# Substitutions in a minibinder against triosephosphate isomerase

Target, triosephosphate isomerase from Alkaliphilus oremlandii: MRKPIIAGNWKMNKVSKEALDLVNQIKDEVHKTEVEVVVCCPFTVLSQVQKALVGTNLKLGAQNMHWEEDGAYTGEISANMLKDIGVEYVILGHSERRQYFNETDETVNKKVKKAIKENLKPIVCIGESLEEREANQTFDVIKKQLLGAFEGVPAEAMDNVVLAYEPIWAIGTGKTASSEEAQTVIAYIRSLIEEKYGVDISEEVRIQYGGSVKASNATEIMNETDIDGALVGGASLKAEEFLGIINF

Starting minibinder, 63 residues: MTETELKRKIRKIKFMISRRRDKLAFDGLSPEKRAEIERYLEQSLEKLVEAKAEYEAVKAANS

Predicted starting complex, target first:
């Protein structure tokens, strides 16, 4: 059975005090569950949050990473910088980065390969736009993104990979996927992993739902066969709400 | 559903049943929360029976 994984993507939120206040409200509750819990924080608070997590089961993630080792990439953060802090997970290919910051399947592939090489655990985001969904292109888009992101990634590297299905069409439209709609796409993603890497790997890779997850709907989402967790946005910013999702 | 897909479904339902039983063993539950978990457990037990029956039918058809 795949171990559930709930990751809080704080996005561009929380200054140092707010980050520590939130972490201190949730960290002691995480050791009471068989759910893997990750908080993915802005770069500016990662070091402080890491110190607060010492001795707990709460895991630390970053929201991005550059594929280059070092150099003249002003403003970027390397894998080695994240490792030095103690970061374990990194969100790659998030819809907001694809939409606003020109990330492509090719740049995501470079980041995935670098994360794997450096023993970081990528949370790789894929998903279709509203236009693509309305044109009945969802599966084609998902296949292109998945195969592009994992081009040249060997089977043994998949132990460290988490996938997140983000229905991008929900972000700018006020729409959300039903648990059944999310299951349909996530089952398709698992079938693509099975085609590329075989059944043993497809049975182990965890696939999150990255749409609208709240304490009120987490149980129905987590009841679905192929949904192994959530990549939680706004609901991850409040301890009571995030704990409600963790306790699905 | 394929045999493999039904195996996945059965494994997931069993996990959710086990998780709910563990929660019900905790004596700090409110009556409302206990009733909610019991409803989900009952639904999962029904789904398990159905999924196992479907699995056996698919397995027999593939033999």

The site on the target comprised an acidic patch (E194, E203), a nonpolar surface where the chain ends met (M1, P4, F248), and exposed backbone around M222 to I227 and I246 to F248. The binder's first helix lay across it, with R8 and R11 at the acidic patch, F15 and M16 on the nonpolar surface, and K12, R19 and K23 hydrogen bonded to backbone. At the edge, binder R20 and the second helix's Y40 met target N223 and T219, respectively.

All structures and outcomes here were computed from predictions of the interface, not measured. Each variant was made from the working design, the best sequence up to that point.

## The middle of the first helix

M16Q produced a large predicted loss. Binder M16 had rested against target M222, N223 and F248, whereas the glutamine variant could not be placed reliably on the target. A polar amide probably suited this largely nonpolar spot poorly, and methionine was retained.

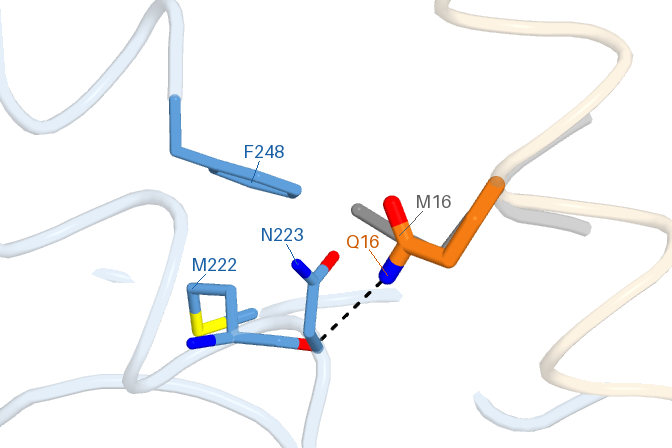
Binder M16Q beside target M222, N223 and F248, with the old side chain gray, the new one orange and target residues blue. Here and below, any dashes link polar atoms that lie close in one sampled model; a bond that most other predictions lack is treated as absent in the text.

K12R also came out far behind in the prediction. Binder K12 had lain against target M1 and T225 while hydrogen bonding to the backbone of M222, E224 and I227. Arginine preserved the charge but gave no dependable complex, suggesting that these carbonyls accommodated a compact ammonium group better than a broad guanidinium.

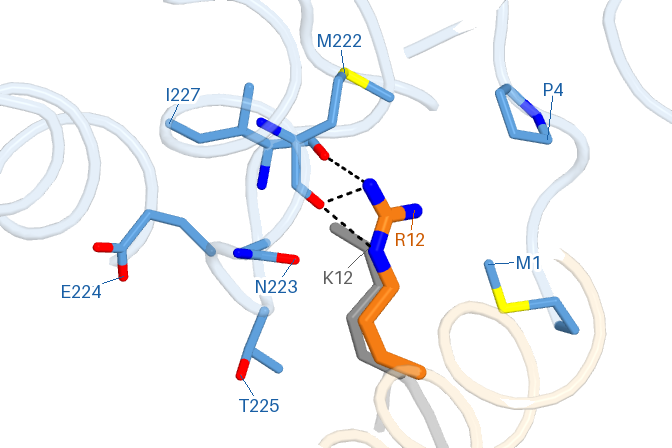
Binder K12R with target M1, M222, E224, T225 and I227.

## Around the target's chain ends

F15W/R19H/R20Q left the modelled interaction about unchanged and was not adopted. Binder W15 kept the phenylalanine's contacts and also reached target E34. H19 held the backbone hydrogen bond to target F248 but not that to I246, and Q20 exchanged the bond to target N223 for a glancing contact with T219. Gains and losses may have cancelled.

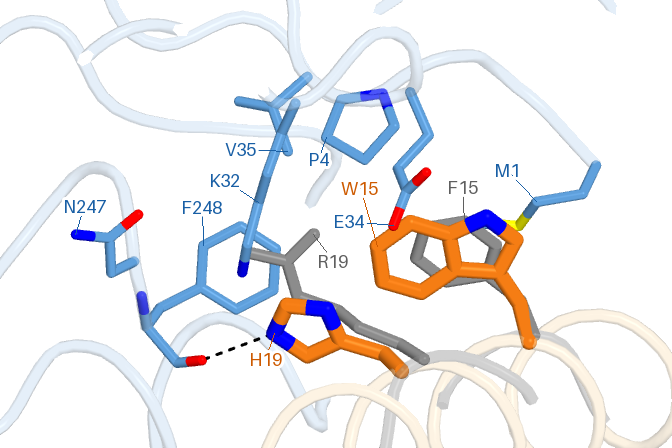
Binder F15W and R19H with target M1, P4, E34 and F248.

R20Y/K23L/K33R gave a predicted gain and became the working design. Binder Y20 preserved the hydrogen bond to target N223 and added packing against T219. L23 gave up the lysine's bonds to the backbone of target N247 and F248. On the second helix, where K33 had lacked a steady partner, R33 bonded to target T219 and the N247 backbone. The arginine may have taken over part of K23's role, although no substitution was tested alone.

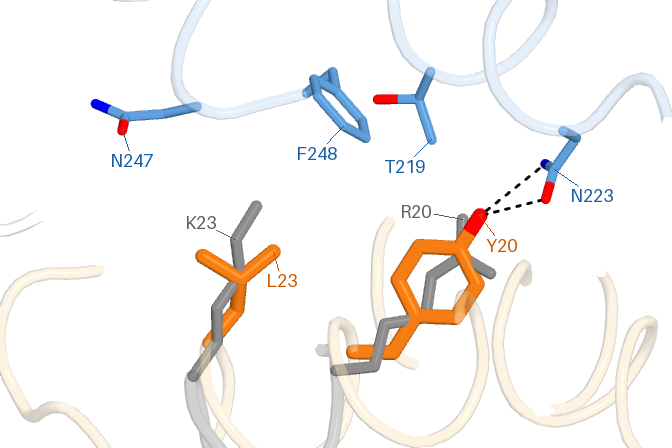
Binder R20Y and K23L with target T219, N223, N247 and F248.

## Along the face of the first helix

With R8Y/F15Y/M16L, the modelled interaction got weaker, and the variant was set aside. Binder Y8 contacted target E203 and hydrogen bonded to E204, but the arginine's salt bridges to E194 and E203 were gone. L16 touched only target N223, having lost M222 and F248, while Y15 added a hydrogen bond to target E34. The missing charge, the reduced packing or both could have been responsible.

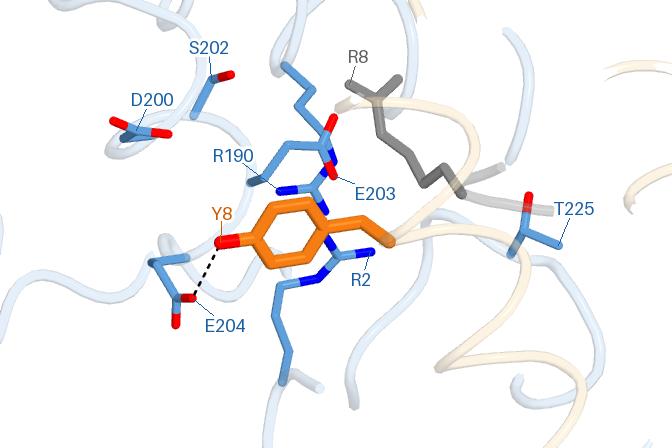
Binder R8Y with target R190, E203 and E204.

F15Y alone came out slightly ahead in the prediction and was carried forward. Binder Y15 sat against target M1 and P4 just as phenylalanine had, this time without a bond to E34, so the contacts did not explain the difference. The result pointed to R8Y or M16L as the likelier source of the preceding loss.

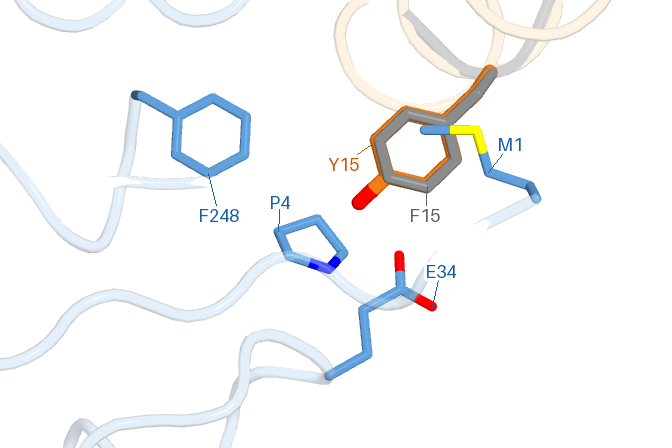
Binder F15Y with target M1, P4, E34 and F248.

Y20T led to a large predicted loss. Binder Y20 had engaged target T219 and N223, but threonine made no lasting contact, presumably because it was too short. Farther along the helix, the salt bridges from binder R8 to target E194 and from binder R11 to target E203 also disappeared. New contacts, including a bond from binder Y15 to target E34, did not compensate.

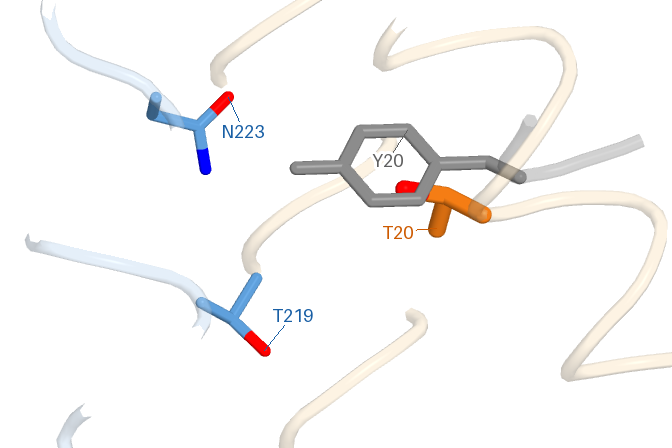
Binder Y20T with target T219 and N223.

R11Y/Y15T/R19H fell behind the working design in the prediction. Binder Y11 lost the salt bridge to target E203 and only grazed M1, while T15 still met target M1 and P4. H19 lay against target T33, N247 and F248, keeping the backbone bond to F248 but not I246. Binder R33 also lost its bond to target T219. Removal of the charge at position 11 was a plausible cause, though not an isolated one.

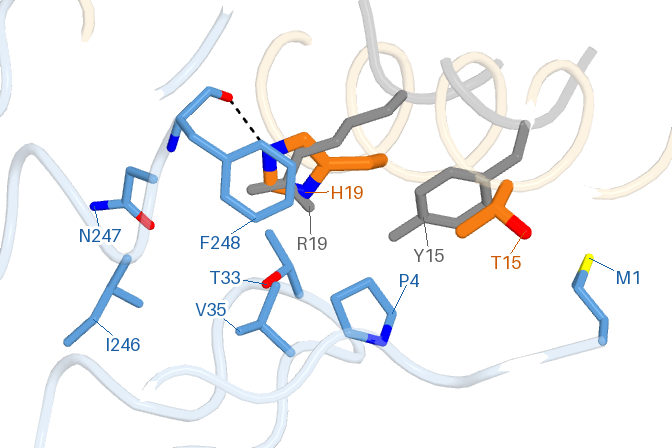
Binder R19H and Y15T with target M1, P4, T33, N247 and F248.

## The acidic patch

R8N made the modelled interaction much weaker. Binder R8 had paired with target E194 and E203 and leaned on R190, whereas the short, neutral asparagine offered only a hydrogen bond to E203. The neighbouring salt bridge from binder R11 was lost too, suggesting that a long, positive side chain at position 8 helped seat this end of the helix.

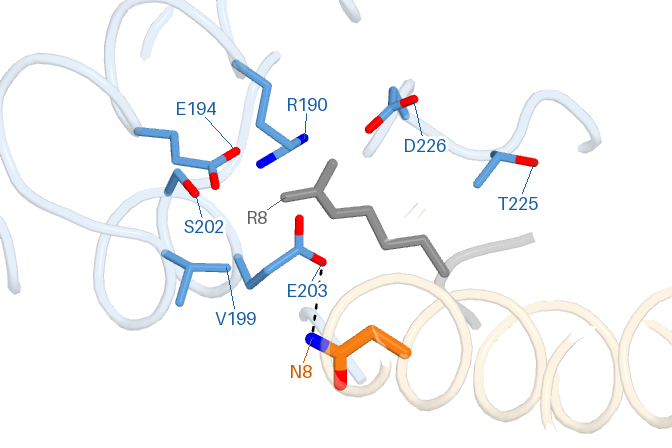
Binder R8N with target R190, E194 and E203.

R11L/Y15W/Y40S resulted in a predicted loss. Binder L11 could not pair with target E203, and S40 scarcely reached target T219, which also lost its contacts with binder Y20 and R33. W15 added contact with target F248 and a hydrogen bond to E34, apparently too little to offset the losses on either side. The working design was unchanged.

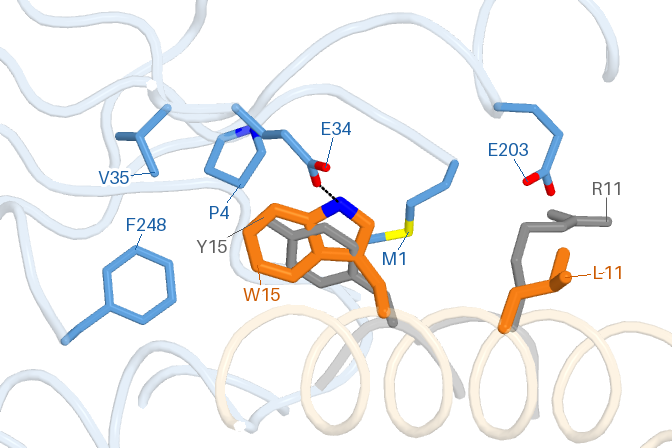
Binder Y15W and R11L with target M1, P4, E34, E203 and F248.

## The second helix

R19H/R33K/Y40Q came out far behind in the prediction. Binder R19 and R33 had bonded to the target's C-terminal backbone, and R33 and Y40 had engaged target T219. The variant's placement was too uncertain to assign new contacts. Because R19H had appeared in a variant with little net change, the second-helix substitutions seemed the likelier cause.

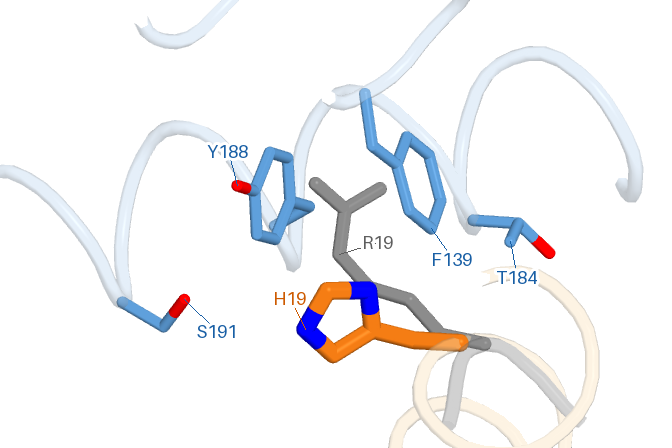
Binder R19H, with the old binder overlaid on the new pose, near target F139, T184, Y188 and S191.

A large predicted loss also followed R33Y/E36N/Y40T. Binder Y33 kept a backbone hydrogen bond to target N247 but lost the bond to T219, and T40 only brushed target T219 and N223. Position 36 had no stable contact before or after. Binder Y20 also left target T219, and binder R19 lost its bond to target I246, consistent with a loosening of this whole edge.

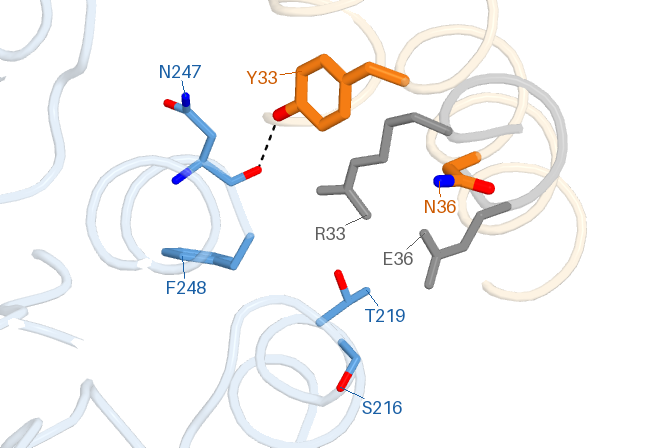
Binder R33Y and E36N with target S216, T219, N247 and F248.

Y40L on its own weakened the modelled interaction, so tyrosine stayed. Binder L40 still touched target T219, but binder Y20 and R33 lost their contacts with that residue, while Y15 and R19 gained interactions with target E34. The aromatic ring may have held the binder in an orientation that leucine could not maintain.

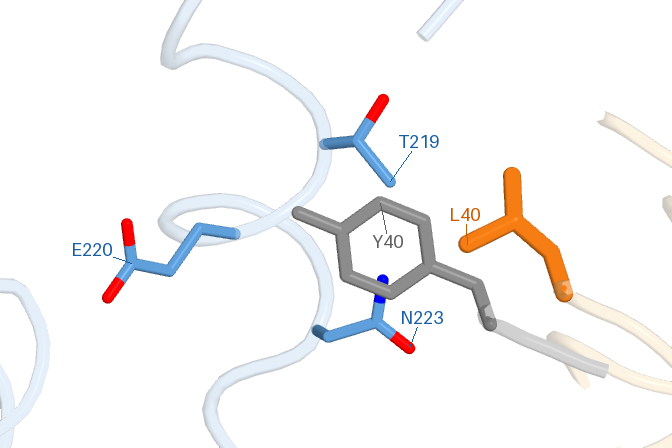
Binder Y40L with target T219, E220 and N223.

## The first helix and adjoining loop

K9M/Y15V/R19H came out ahead in the prediction and became the working design. Binder M9, like the lysine, hardly touched target T225, and V15 preserved contact with target M1 and P4. H19 gave up the backbone bond to target I246, kept that to F248, and settled against T33 and N247. Binder K14 now reached target M1, and binder D22 and L23 reached target T33. Contacts were lost between binder K12 and target M1, and between binder Y20 and R33 and target T219.

H19 had made the same contacts in the unsuccessful R11Y/Y15T/R19H, so it could not be credited alone. Retaining R11, or placing nonpolar valine rather than threonine at position 15, may have made the difference.

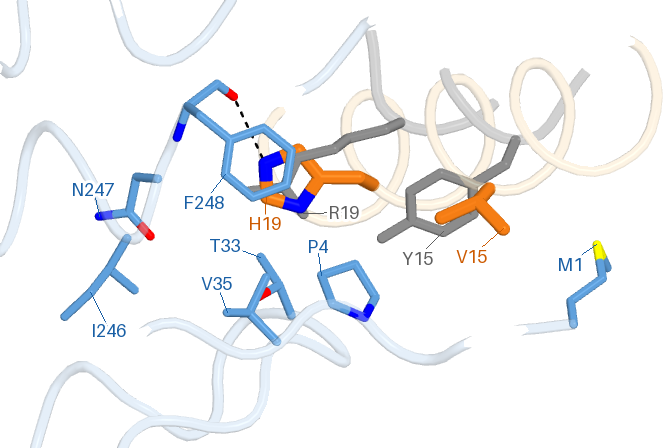
Binder R19H and Y15V with target M1, P4, T33, N247 and F248.

R8L/F26E/Y40P brought a large predicted loss, and no reliable bound arrangement emerged. The substitutions removed the binder's R8 charge beside target E194 and E203, the loop F26 ring beside target K32, and the Y40 ring beside target T219. Proline may also have disrupted the second helix, but these effects could not be separated.

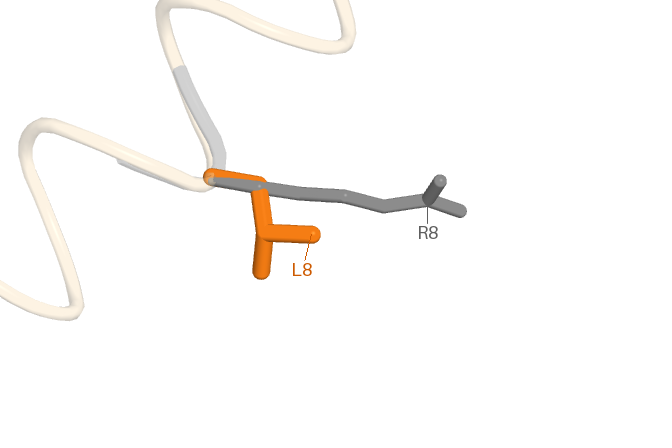
Binder R8L, with the old binder overlaid on the new pose and no target residue near enough to draw.

With R11L/K12V/Y20Q, the modelled interaction became much weaker, and the binder's position was again uncertain. Leucine could not replace the salt bridge from binder R11 to target E203, nor valine the bonds from binder K12 to the target backbone. Binder Y20 had bonded to target N223. Given the earlier K12R result, losing the lysine probably contributed.

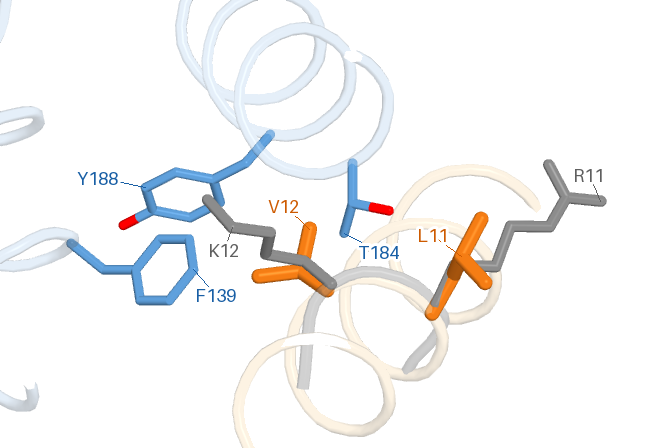
Binder K12V and R11L, with the old binder overlaid on the new pose, near target F139, T184 and Y188.

## The resulting interface

The best design carried K9M/F15V/R19H/R20Y/K23L/K33R. It came out far ahead of the starting design in the prediction, with a confidently modelled interface.

Final sequence: MTETELKRMIRKIKVMISHYRDLLAFDGLSPERRAEIERYLEQSLEKLVEAKAEYEAVKAANS

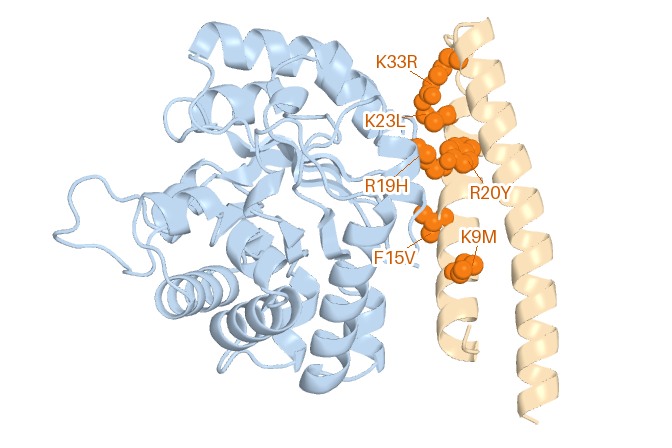
The final complex, with the target pale blue, the binder pale orange and side chains that differ from the start as orange spheres.

The predictions favored a first helix anchored by arginine at position 8 against target E194 and E203, lysine at 12 against the backbone of target M222, E224 and I227, and methionine at 16 against target M222 and F248. They also favored tyrosines at binder positions 20 and 40, facing target N223 and T219. Each preference was supported by a single substitution. Support for binder R11 at target E203, and binder R33 at the target N247 backbone, came only from combined changes.

Binder position 15 was more permissive, accepting aromatic rings or, in combination, valine against target M1 and P4. Position 19 could bond to the target F248 backbone through arginine or histidine. The predictions argued against removing the positive charges facing the acidic patch, exchanging K12 even for arginine, placing a polar amide at 16, or shortening the side chains at 20 and 40.